# Substitutions in a nanobody against Taylorella PCu(A)C

The starting design is a 120-residue nanobody (VHH) that sets all three CDR loops against the strands and loops of the Taylorella copper chaperone PCu(A)C. Every structure and binding outcome here comes from computation, with nothing measured.

Target sequence, possibly a single domain: MTQCWIRLFPSDRFSALYFDIKNNSKSETAYVVGVSSEKFGVADLHETYTSEDTLVGMRSVDWVEVPPQSTVNFKSGGYHVMLSKHEVKVGDEIEFNVKLSNDKSKSFSCKANDVKATTY

Starting design: EVQLVESGGGLVQPGGSLRLSCTTSTSLSYIAQVGWYRQAPGKQRELVASIWPSGSASYADSMKGRFTISRDNARNTVFLEMNNLTTEDTAVYYCNALLLDRDDNFYDYWGQGTQVTVSS

Here is the predicted structure of the unmutated complex.
Amino acid sequence: MTQCWIRLFPSDRFSALYFDIKNNSKSETAYVVGVSSEKFGVADLHETYTSEDTLVGMRSVDWVEVPPQSTVNFKSGGYHVMLSKHEVKVGDEIEFNVKLSNDKSKSFSCKANDVKATTY
Amino acid sequence: EVQLVESGGGLVQPGGSLRLSCTTSTSLSYIAQVGWYRQAPGKQRELVASIWPSGSASYADSMKGRFTISRDNARNTVFLEMNNLTTEDTAVYYCNALLLDRDDNFYDYWGQGTQVTVSS
């Protein structure tokens, strides 16, 4: 995991966490199975998808697959972590823990950005 | 283009219970967040509870422990179970659907509301 950021939406209904996760294994697939933080009561994996009629849907996912020697980018329009209502402000740095299917986890600190940010 | 129909309101005695329903015209998989709001006479509309595609729920602090939000994807319906009602819970209750387009623009859709009256 090399970079992450939080997108704070103005309505305070939810916010979004995005990050890049790189799997350096030559043969083993990694699975992101959860995310947690003490600053957000709920942090759930979701995917945005588009139907043939250009509607945008949103569904929960139980995991995100990261194939061998690949990087998966969580980003607007794709995978993201939905975050509950909070008292986090632009510029705050928030610690997250990402849980993997092999019982390993990784902690990282992400900066909170306003709604206009789409990358780091 | 999302139509929301609330039902289940009515007159109930203090300490009683009601179950509100909100049926949507589109699949719940296209709705990023469904919320229940209420507005008492002379007061501003306030959030009561919200629910995500994952089933994760968030509650206003004053509602915790008395109200439960849930969803039934097969019936395109979101429920609000209200227990231990008091006269302070008298209000029109509105269902809200929050959708996204491909550019992450948010769209709010509202039902017509259902009256809940708690009176001796």

Numbering is sequential along each chain, without an antibody scheme. CDR1 lies along the target's Tyr49 to Met58 stretch. CDR2 covers a largely hydrophobic patch around target Phe14 and Met82 and hydrogen-bonds to target Asp44. CDR3 forms salt bridges with target Arg7 and Arg13.

All substitutions are in the binder. Each variant is made from the working design, meaning the best so far, and compared with it.

## Tyr30Leu + Ser58Ala

Tyr30 in CDR1 rests against target Ser51, Leu55 and Gly57, while Ser58 in CDR2 has no consistent partner. When modeled, the pair appears to leave binding unaffected, so the starting design stays.

Leu30 only grazes target Ser51, Val56 and Gly57, and Ala58 brushes target Ser84. The tyrosine's packing seems dispensable.

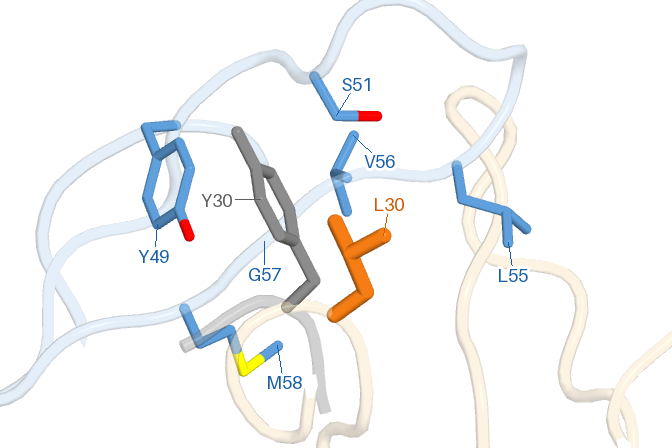
Tyr30Leu beside target Ser51, Leu55 and Gly57, with the old side chain gray, the new one orange and target residues blue. Here and below, any dashes link polar atoms that lie close in one sampled model; only those that persist from model to model count as bonds in the text.

## Leu98Pro + Asp104Gly

In CDR3, Leu98 lies against target Arg13 and Phe14. Asp104 forms a salt bridge with target Arg7 and a hydrogen bond to target Ser76. These substitutions are likely detrimental to binding and are dropped.

The variant has no reliable modeled placement. Glycine removes the charge pair and proline may distort the base of the loop; either could be responsible.

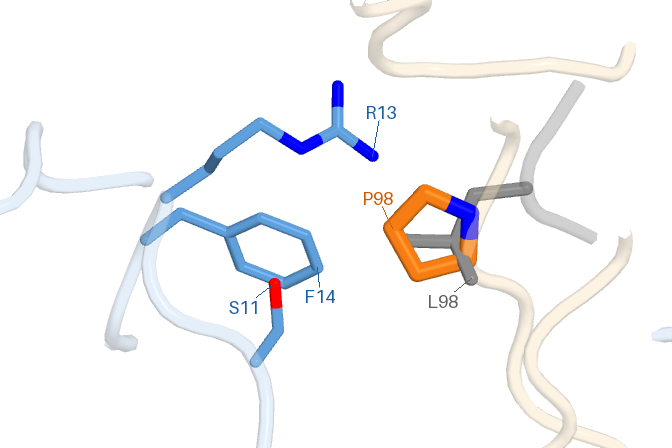
Leu98Pro near target Ser11, Arg13 and Phe14.

## Ser29Asp + Ser54Pro + Leu100Tyr + Asp101Asn

Ser29 hydrogen-bonds to target Tyr49 and, backbone to backbone, to target Met58. Ser54 hydrogen-bonds to target Asp44, Leu100 touches target Met58, and Asp101 skims target Val56. After these substitutions, the binder is predicted to hold on more loosely, and they are discarded.

Its position is uncertain. One possible cause is that proline has no hydrogen to donate to target Asp44.

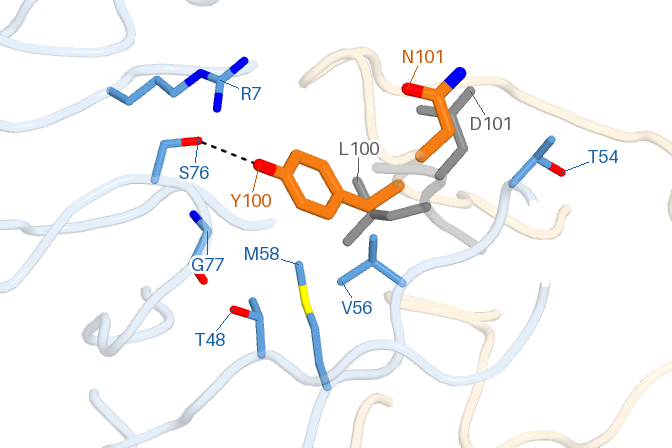
Leu100Tyr + Asp101Asn near target Thr54, Val56 and Met58.

## Ser54Leu + Asp101Thr

Ser54 in CDR2 offers its hydroxyl to target Asp44, whereas Asp101 in CDR3 hardly reaches target Val56. Assessed against the working design, this variant is predicted to bind worse and is not kept.

No dependable pose emerges. Ser54Leu is the likelier culprit, since it trades a hydrogen bond for hydrocarbon beside a carboxylate.

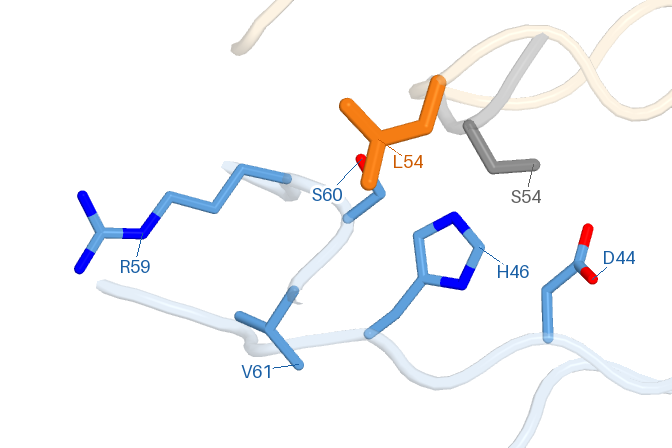
Ser54Leu near target Asp44 and His46, with the variant overlaid on the earlier design's pose.

## Ser29Phe + Tyr30Glu + Asp101Phe + Phe106Trp

Ser29, Tyr30 and, marginally, Asp101 meet the target's Tyr49 to Met58 stretch. Phe106 in CDR3 sits against target Phe9 and Phe14. Set against the working design, this variant shows inferior computed binding and is set aside.

Three enlarged side chains may crowd the interface, but without a trustworthy pose the cause remains open.

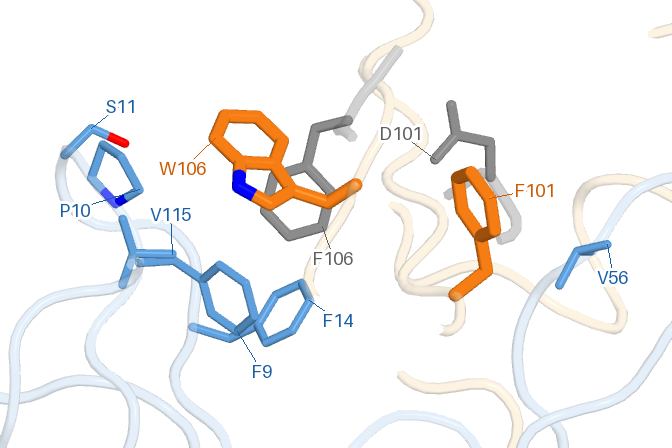
Phe106Trp + Asp101Phe near target Phe9, Phe14 and Val56.

## Tyr30Phe + Ala32Val + Ser54Pro

Tyr30 contacts target Ser51, Leu55 and Gly57, Ala32 nestles against target Phe14 and Met58, and Ser54 bonds to target Asp44. All told, the variant is expected to bind more weakly, so the working design stands.

The docking is unresolved. Losing the serine hydroxyl is again a plausible cause, and branched valine may not fit the alanine's space.

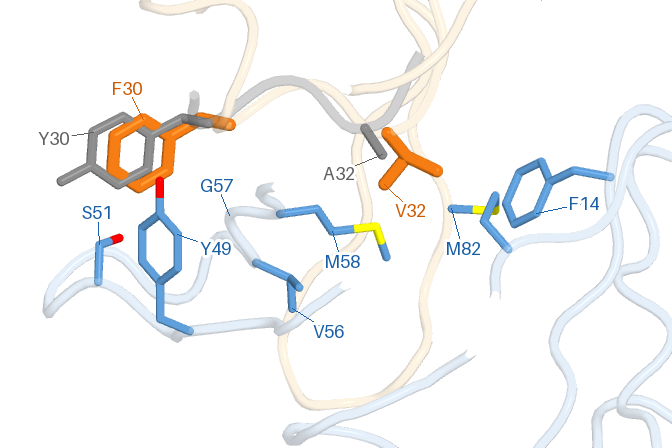
Tyr30Phe + Ala32Val near target Phe14, Ser51, Gly57 and Met58.

## Gln33Asp + Phe106Tyr

Gln33 in CDR1 just brushes target Arg13 and Phe14, and Phe106 leans on target Phe9 and Phe14. In the model, this pair appears to leave binding essentially unchanged, and it is not adopted.

Asp33 now lies against target Arg13 and Phe14, forming a salt bridge with the arginine, and Tyr106 moves to target Pro10. Target Arg13 gains a hydrogen bond from framework Tyr37 but loses binder Leu98 and its salt bridge with binder Asp108. Gains and losses probably cancel.

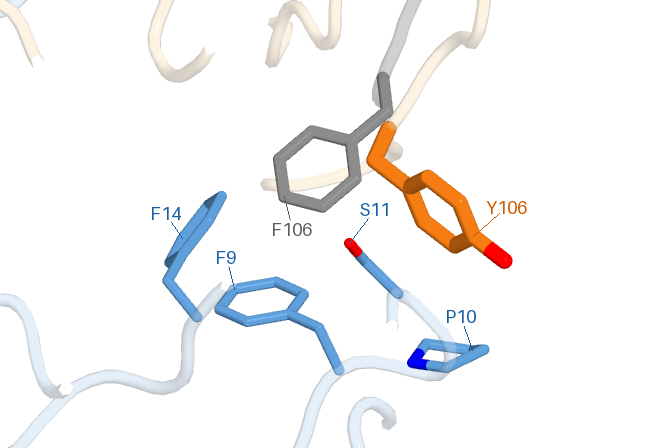
Phe106Tyr near target Phe9, Pro10 and Phe14.

## Ser29Asn + Tyr30Leu + Gln33Glu + Trp52Met

Ser29 bonds to target Tyr49 and Met58, Tyr30 rests near target Leu55, and Gln33 skims target Arg13 and Phe14. Trp52 in CDR2 spans target Phe14, Val42, Asp44, Met82, Leu83 and Ser84. This combination is likely beneficial for binding and becomes the working design.

The pose shifts. Met52 gives up target Leu83 and Ser84 but reaches target His46. Glu33 settles against target Arg13 and Phe14, hydrogen-bonding to the latter's backbone. Asn29 keeps only the backbone bond, and Leu30 makes slight contact. Binder Tyr37, Leu47 and Ser50 engage target Arg13, Lys85 and Phe14, respectively.

Flexible methionine may let the binder seat more closely than the rigid indole does, though no substitution is isolated.

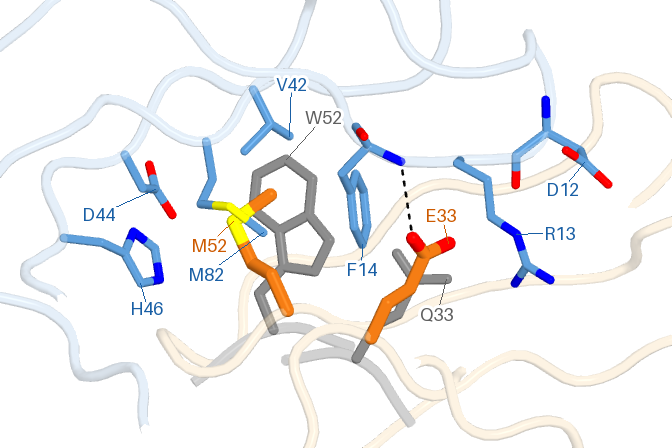
Trp52Met + Gln33Glu among target Arg13, Phe14, Val42, His46 and Met82.

## Ser54Arg + Leu99Lys + Asp108Trp

Ser54 now hydrogen-bonds to target Asp44 and, through backbone, to target His46. Leu99 touches target Leu55, and Asp108 pairs with target Arg13. With these substitutions, the predicted hold is far looser, and they are dropped.

The complex cannot be placed with confidence. Arginine complements target Asp44 in charge but may be too long for the serine's site. The variant also gains positive charge against a surface presenting arginines.

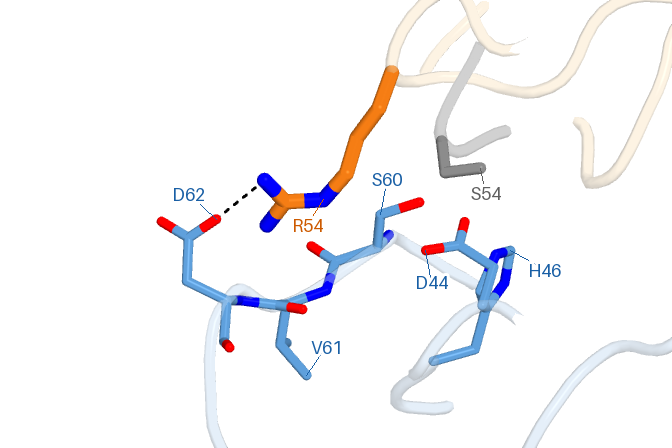
Ser54Arg near target Asp44, His46 and Asp62.

## Leu30Phe + Ile51Tyr + Leu98Trp

Leu30 grazes target Ser51, Val56 and Gly57, Ile51 in CDR2 brushes target Phe14, and Leu98 contacts target Arg13. Compared with the working design, modeled binding is judged much worse, and the variant is discarded.

No convincing pose is found. Position 51 usually points into a nanobody's core, so tyrosine might disturb CDR2, while tryptophan might crowd target Arg13.

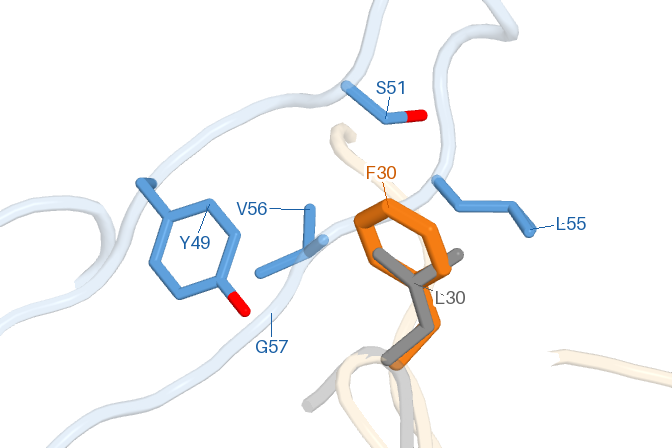
Leu30Phe beside target Tyr49, Ser51, Leu55 and Gly57.

## Asn29Ser + Glu33Tyr + Pro53Arg + Asp104Glu

Asn29 shares a backbone bond with target Met58, Glu33 engages target Arg13 and Phe14, Pro53 fits against target His46 and Met58, and Asp104 links target Arg7 and Ser76. Set against the working design, the variant's predicted binding is greatly inferior, so nothing carries forward.

Its orientation is undetermined. Removing an acid beside target Arg13 and forcing arginine into the proline's compact site are both plausible costs.

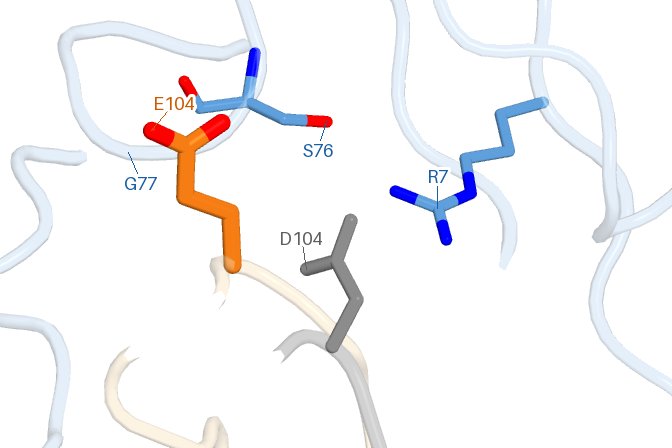
Asp104Glu near target Arg7, Ser76 and Gly77.

## Met52Arg + Ser56Lys + Asn96Glu + Arg102Tyr

Met52 fills the patch around target Phe14 and Met82. Ser56 hydrogen-bonds to target Asp44, and Asn96 to target Arg13. Arg102 lies on target Thr50, Thr54 and Val56 and bonds to the backbone of target Asp53 and Thr54. Overall, the variant is expected to bind far more weakly and is not kept.

No pose is well supported. Burying arginine in a mostly hydrophobic patch is probably costly, even with target Asp44 nearby.

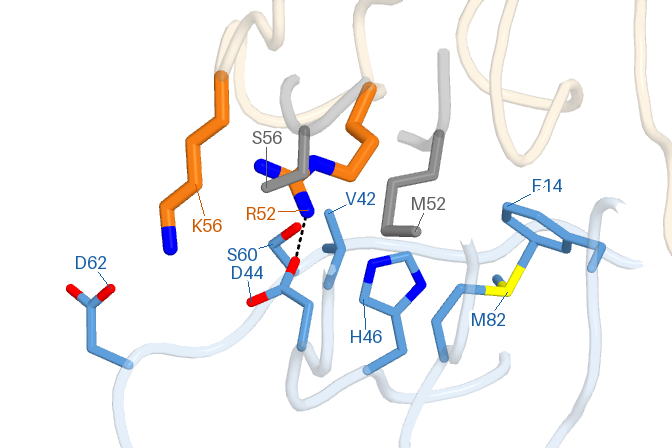
Met52Arg + Ser56Lys near target Phe14, Val42, Asp44 and Met82.

## Asn29Ser + Glu33Asn + Asp104Gly

Asn29 bonds to the backbone of target Met58, Glu33 sits at target Arg13 and Phe14, and Asp104 pairs with target Arg7. As modeled, these substitutions appear to impair binding severely, and the working design stays.

The placement is unreliable. Serine at 29 can make the same backbone bond, so suspicion falls on removing two acids that face target arginines.

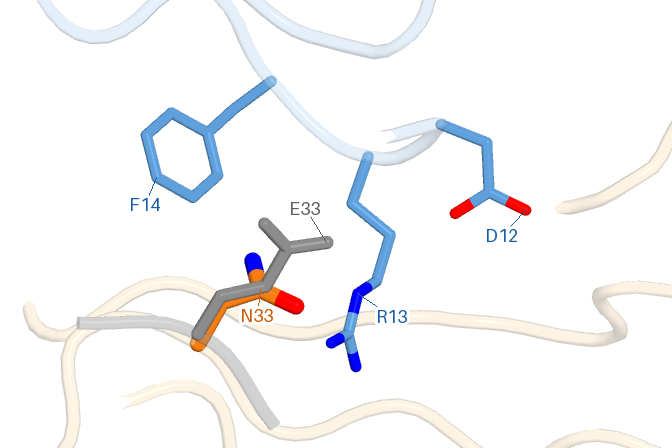
Glu33Asn near target Asp12, Arg13 and Phe14.

## Leu30Ile + Glu33Asp + Ser56Tyr + Asn96Tyr

Leu30 lightly meets the loop around target Val56, Glu33 and Asn96 both contact target Arg13, and Ser56 bonds to target Asp44. This set is likely very detrimental to binding and is dropped.

The model settles on no clear arrangement. Asp33 was tolerated earlier, though before the pose shifted, so the bulky tyrosines replacing small hydrogen-bonding residues are the likelier problem.

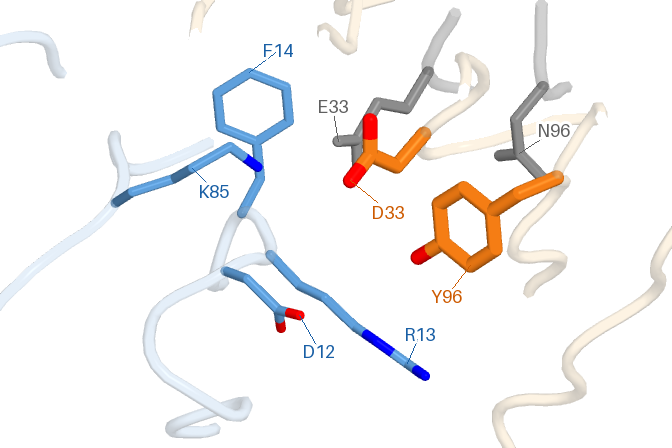
Glu33Asp + Asn96Tyr near target Arg13, Phe14 and Lys85.

## Ser58Tyr + Leu98Ile + Leu100Asn

Ser58 now touches target Phe14 and Lys85, and Leu98 touches target Arg13. Leu100 rests on target Val56 and Met58, sharing a backbone bond with the valine. After these substitutions, the binder is predicted to hold on more tightly, and the variant becomes the working design.

Tyr58 and Ile98 keep their partners, while Asn100 gives up only target Met58. Binder Ser50 gains a hydrogen bond to target Lys85, binder Pro53 reaches target Met82, and binder Asp101 meets target Leu55. Binder Asn96 loses its bond to target Arg13. The tyrosine ring may cover target Phe14 better, but its contribution is not isolated.

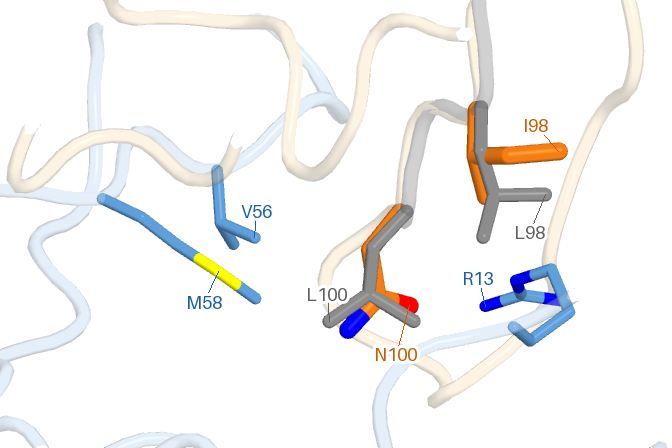
Leu100Asn + Leu98Ile near target Arg13, Val56 and Met58.

## Ala32Asp + Arg102Gln + Asp104Glu

Ala32 contacts target Met58, Arg102 hydrogen-bonds to the backbone of target Ser51, Asp53 and Thr54, and Asp104 links target Arg7 and Ser76. Assessed against the working design, computed binding is much worse, and the variant is set aside.

The binding mode is unclear. Asp32 would press a charge against methionine, glutamine may fall short of the target backbone, and Glu104 may overreach despite keeping its charge.

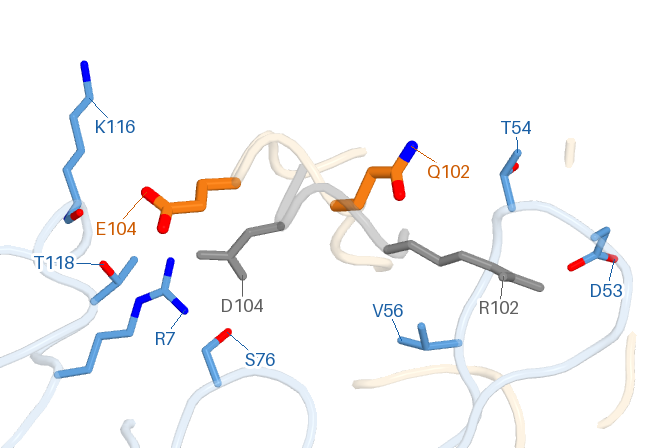
Asp104Glu + Arg102Gln near target Arg7, Asp53, Thr54 and Ser76, with the variant overlaid on the earlier design's pose.

## Leu99Ala + Phe106Glu

Leu99 contacts target Leu55, and Phe106 now lies against target Arg7 and Phe9. Set against the working design, this variant shows superior predicted binding and takes its place.

Glu106 trades the ring's packing for a salt bridge with target Arg13, and Ala99 still touches target Leu55. Binder Leu30 gains contact with target Asp53, while binder Asn100 and Asp101 lose their packing against target Val56 and Leu55. The new charge pair is an attractive explanation, although the smaller alanine could contribute.

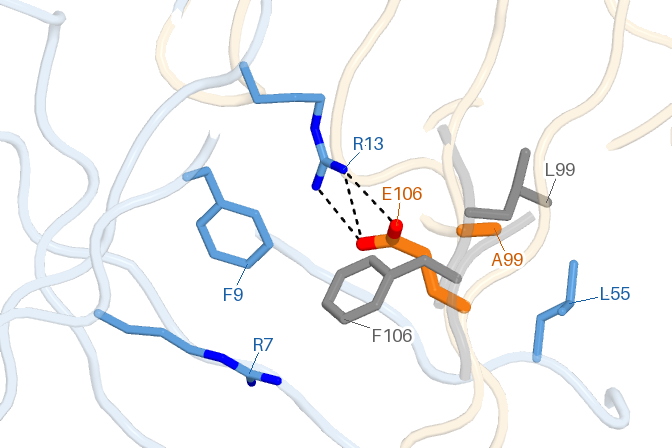
Phe106Glu + Leu99Ala near target Arg7, Phe9, Arg13 and Leu55.

## The final design and what the target asks for

The best design overall carries Ser29Asn + Tyr30Leu + Gln33Glu + Trp52Met + Ser58Tyr + Leu98Ile + Leu99Ala + Leu100Asn + Phe106Glu. It is predicted to bind far better than the starting design, with a confidently modeled interface.

Final design: EVQLVESGGGLVQPGGSLRLSCTTSTSLNLIAEVGWYRQAPGKQRELVASIMPSGSAYYADSMKGRFTISRDNARNTVFLEMNNLTTEDTAVYYCNAIANDRDDNEYDYWGQGTQVTVSS

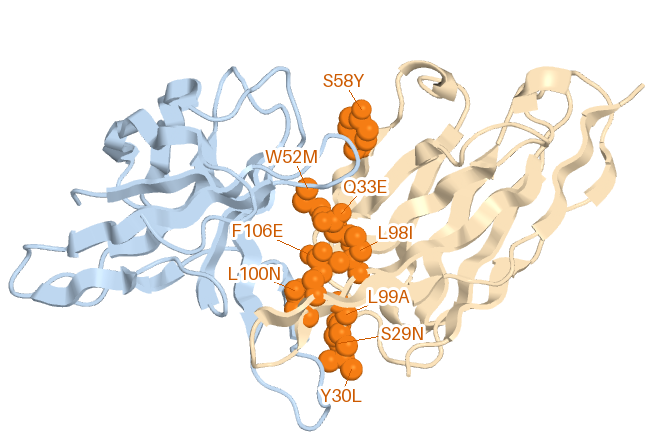
The whole final complex, with the target pale blue, the binder pale orange and side chains that differ from the start as orange spheres.

Because substitutions always come in groups, preferences at single positions are inferences. The predictions favor acids facing the target's arginines: binder Glu33 and Glu106 form salt bridges with target Arg13, and binder Asp104 with target Arg7. Every variant replacing Asp104 fares worse, even with glutamate.

At target Asp44, they favor small hydroxyl donors, binder Ser54 and Ser56. Over target Phe14, Val42, His46, Met58 and Met82, they favor flexible Met52 and compact Pro53 and Ala32, with Tyr58 adding cover on the phenylalanine. Binder positions 29 and 100 bond to target Met58 and Val56 through backbone, and asparagine suits both.

The predictions argue against enlarging the CDR2 serines, placing charge at binder positions 32, 52 or 53, removing the acids that face the arginines, and putting proline or tryptophan at binder position 98.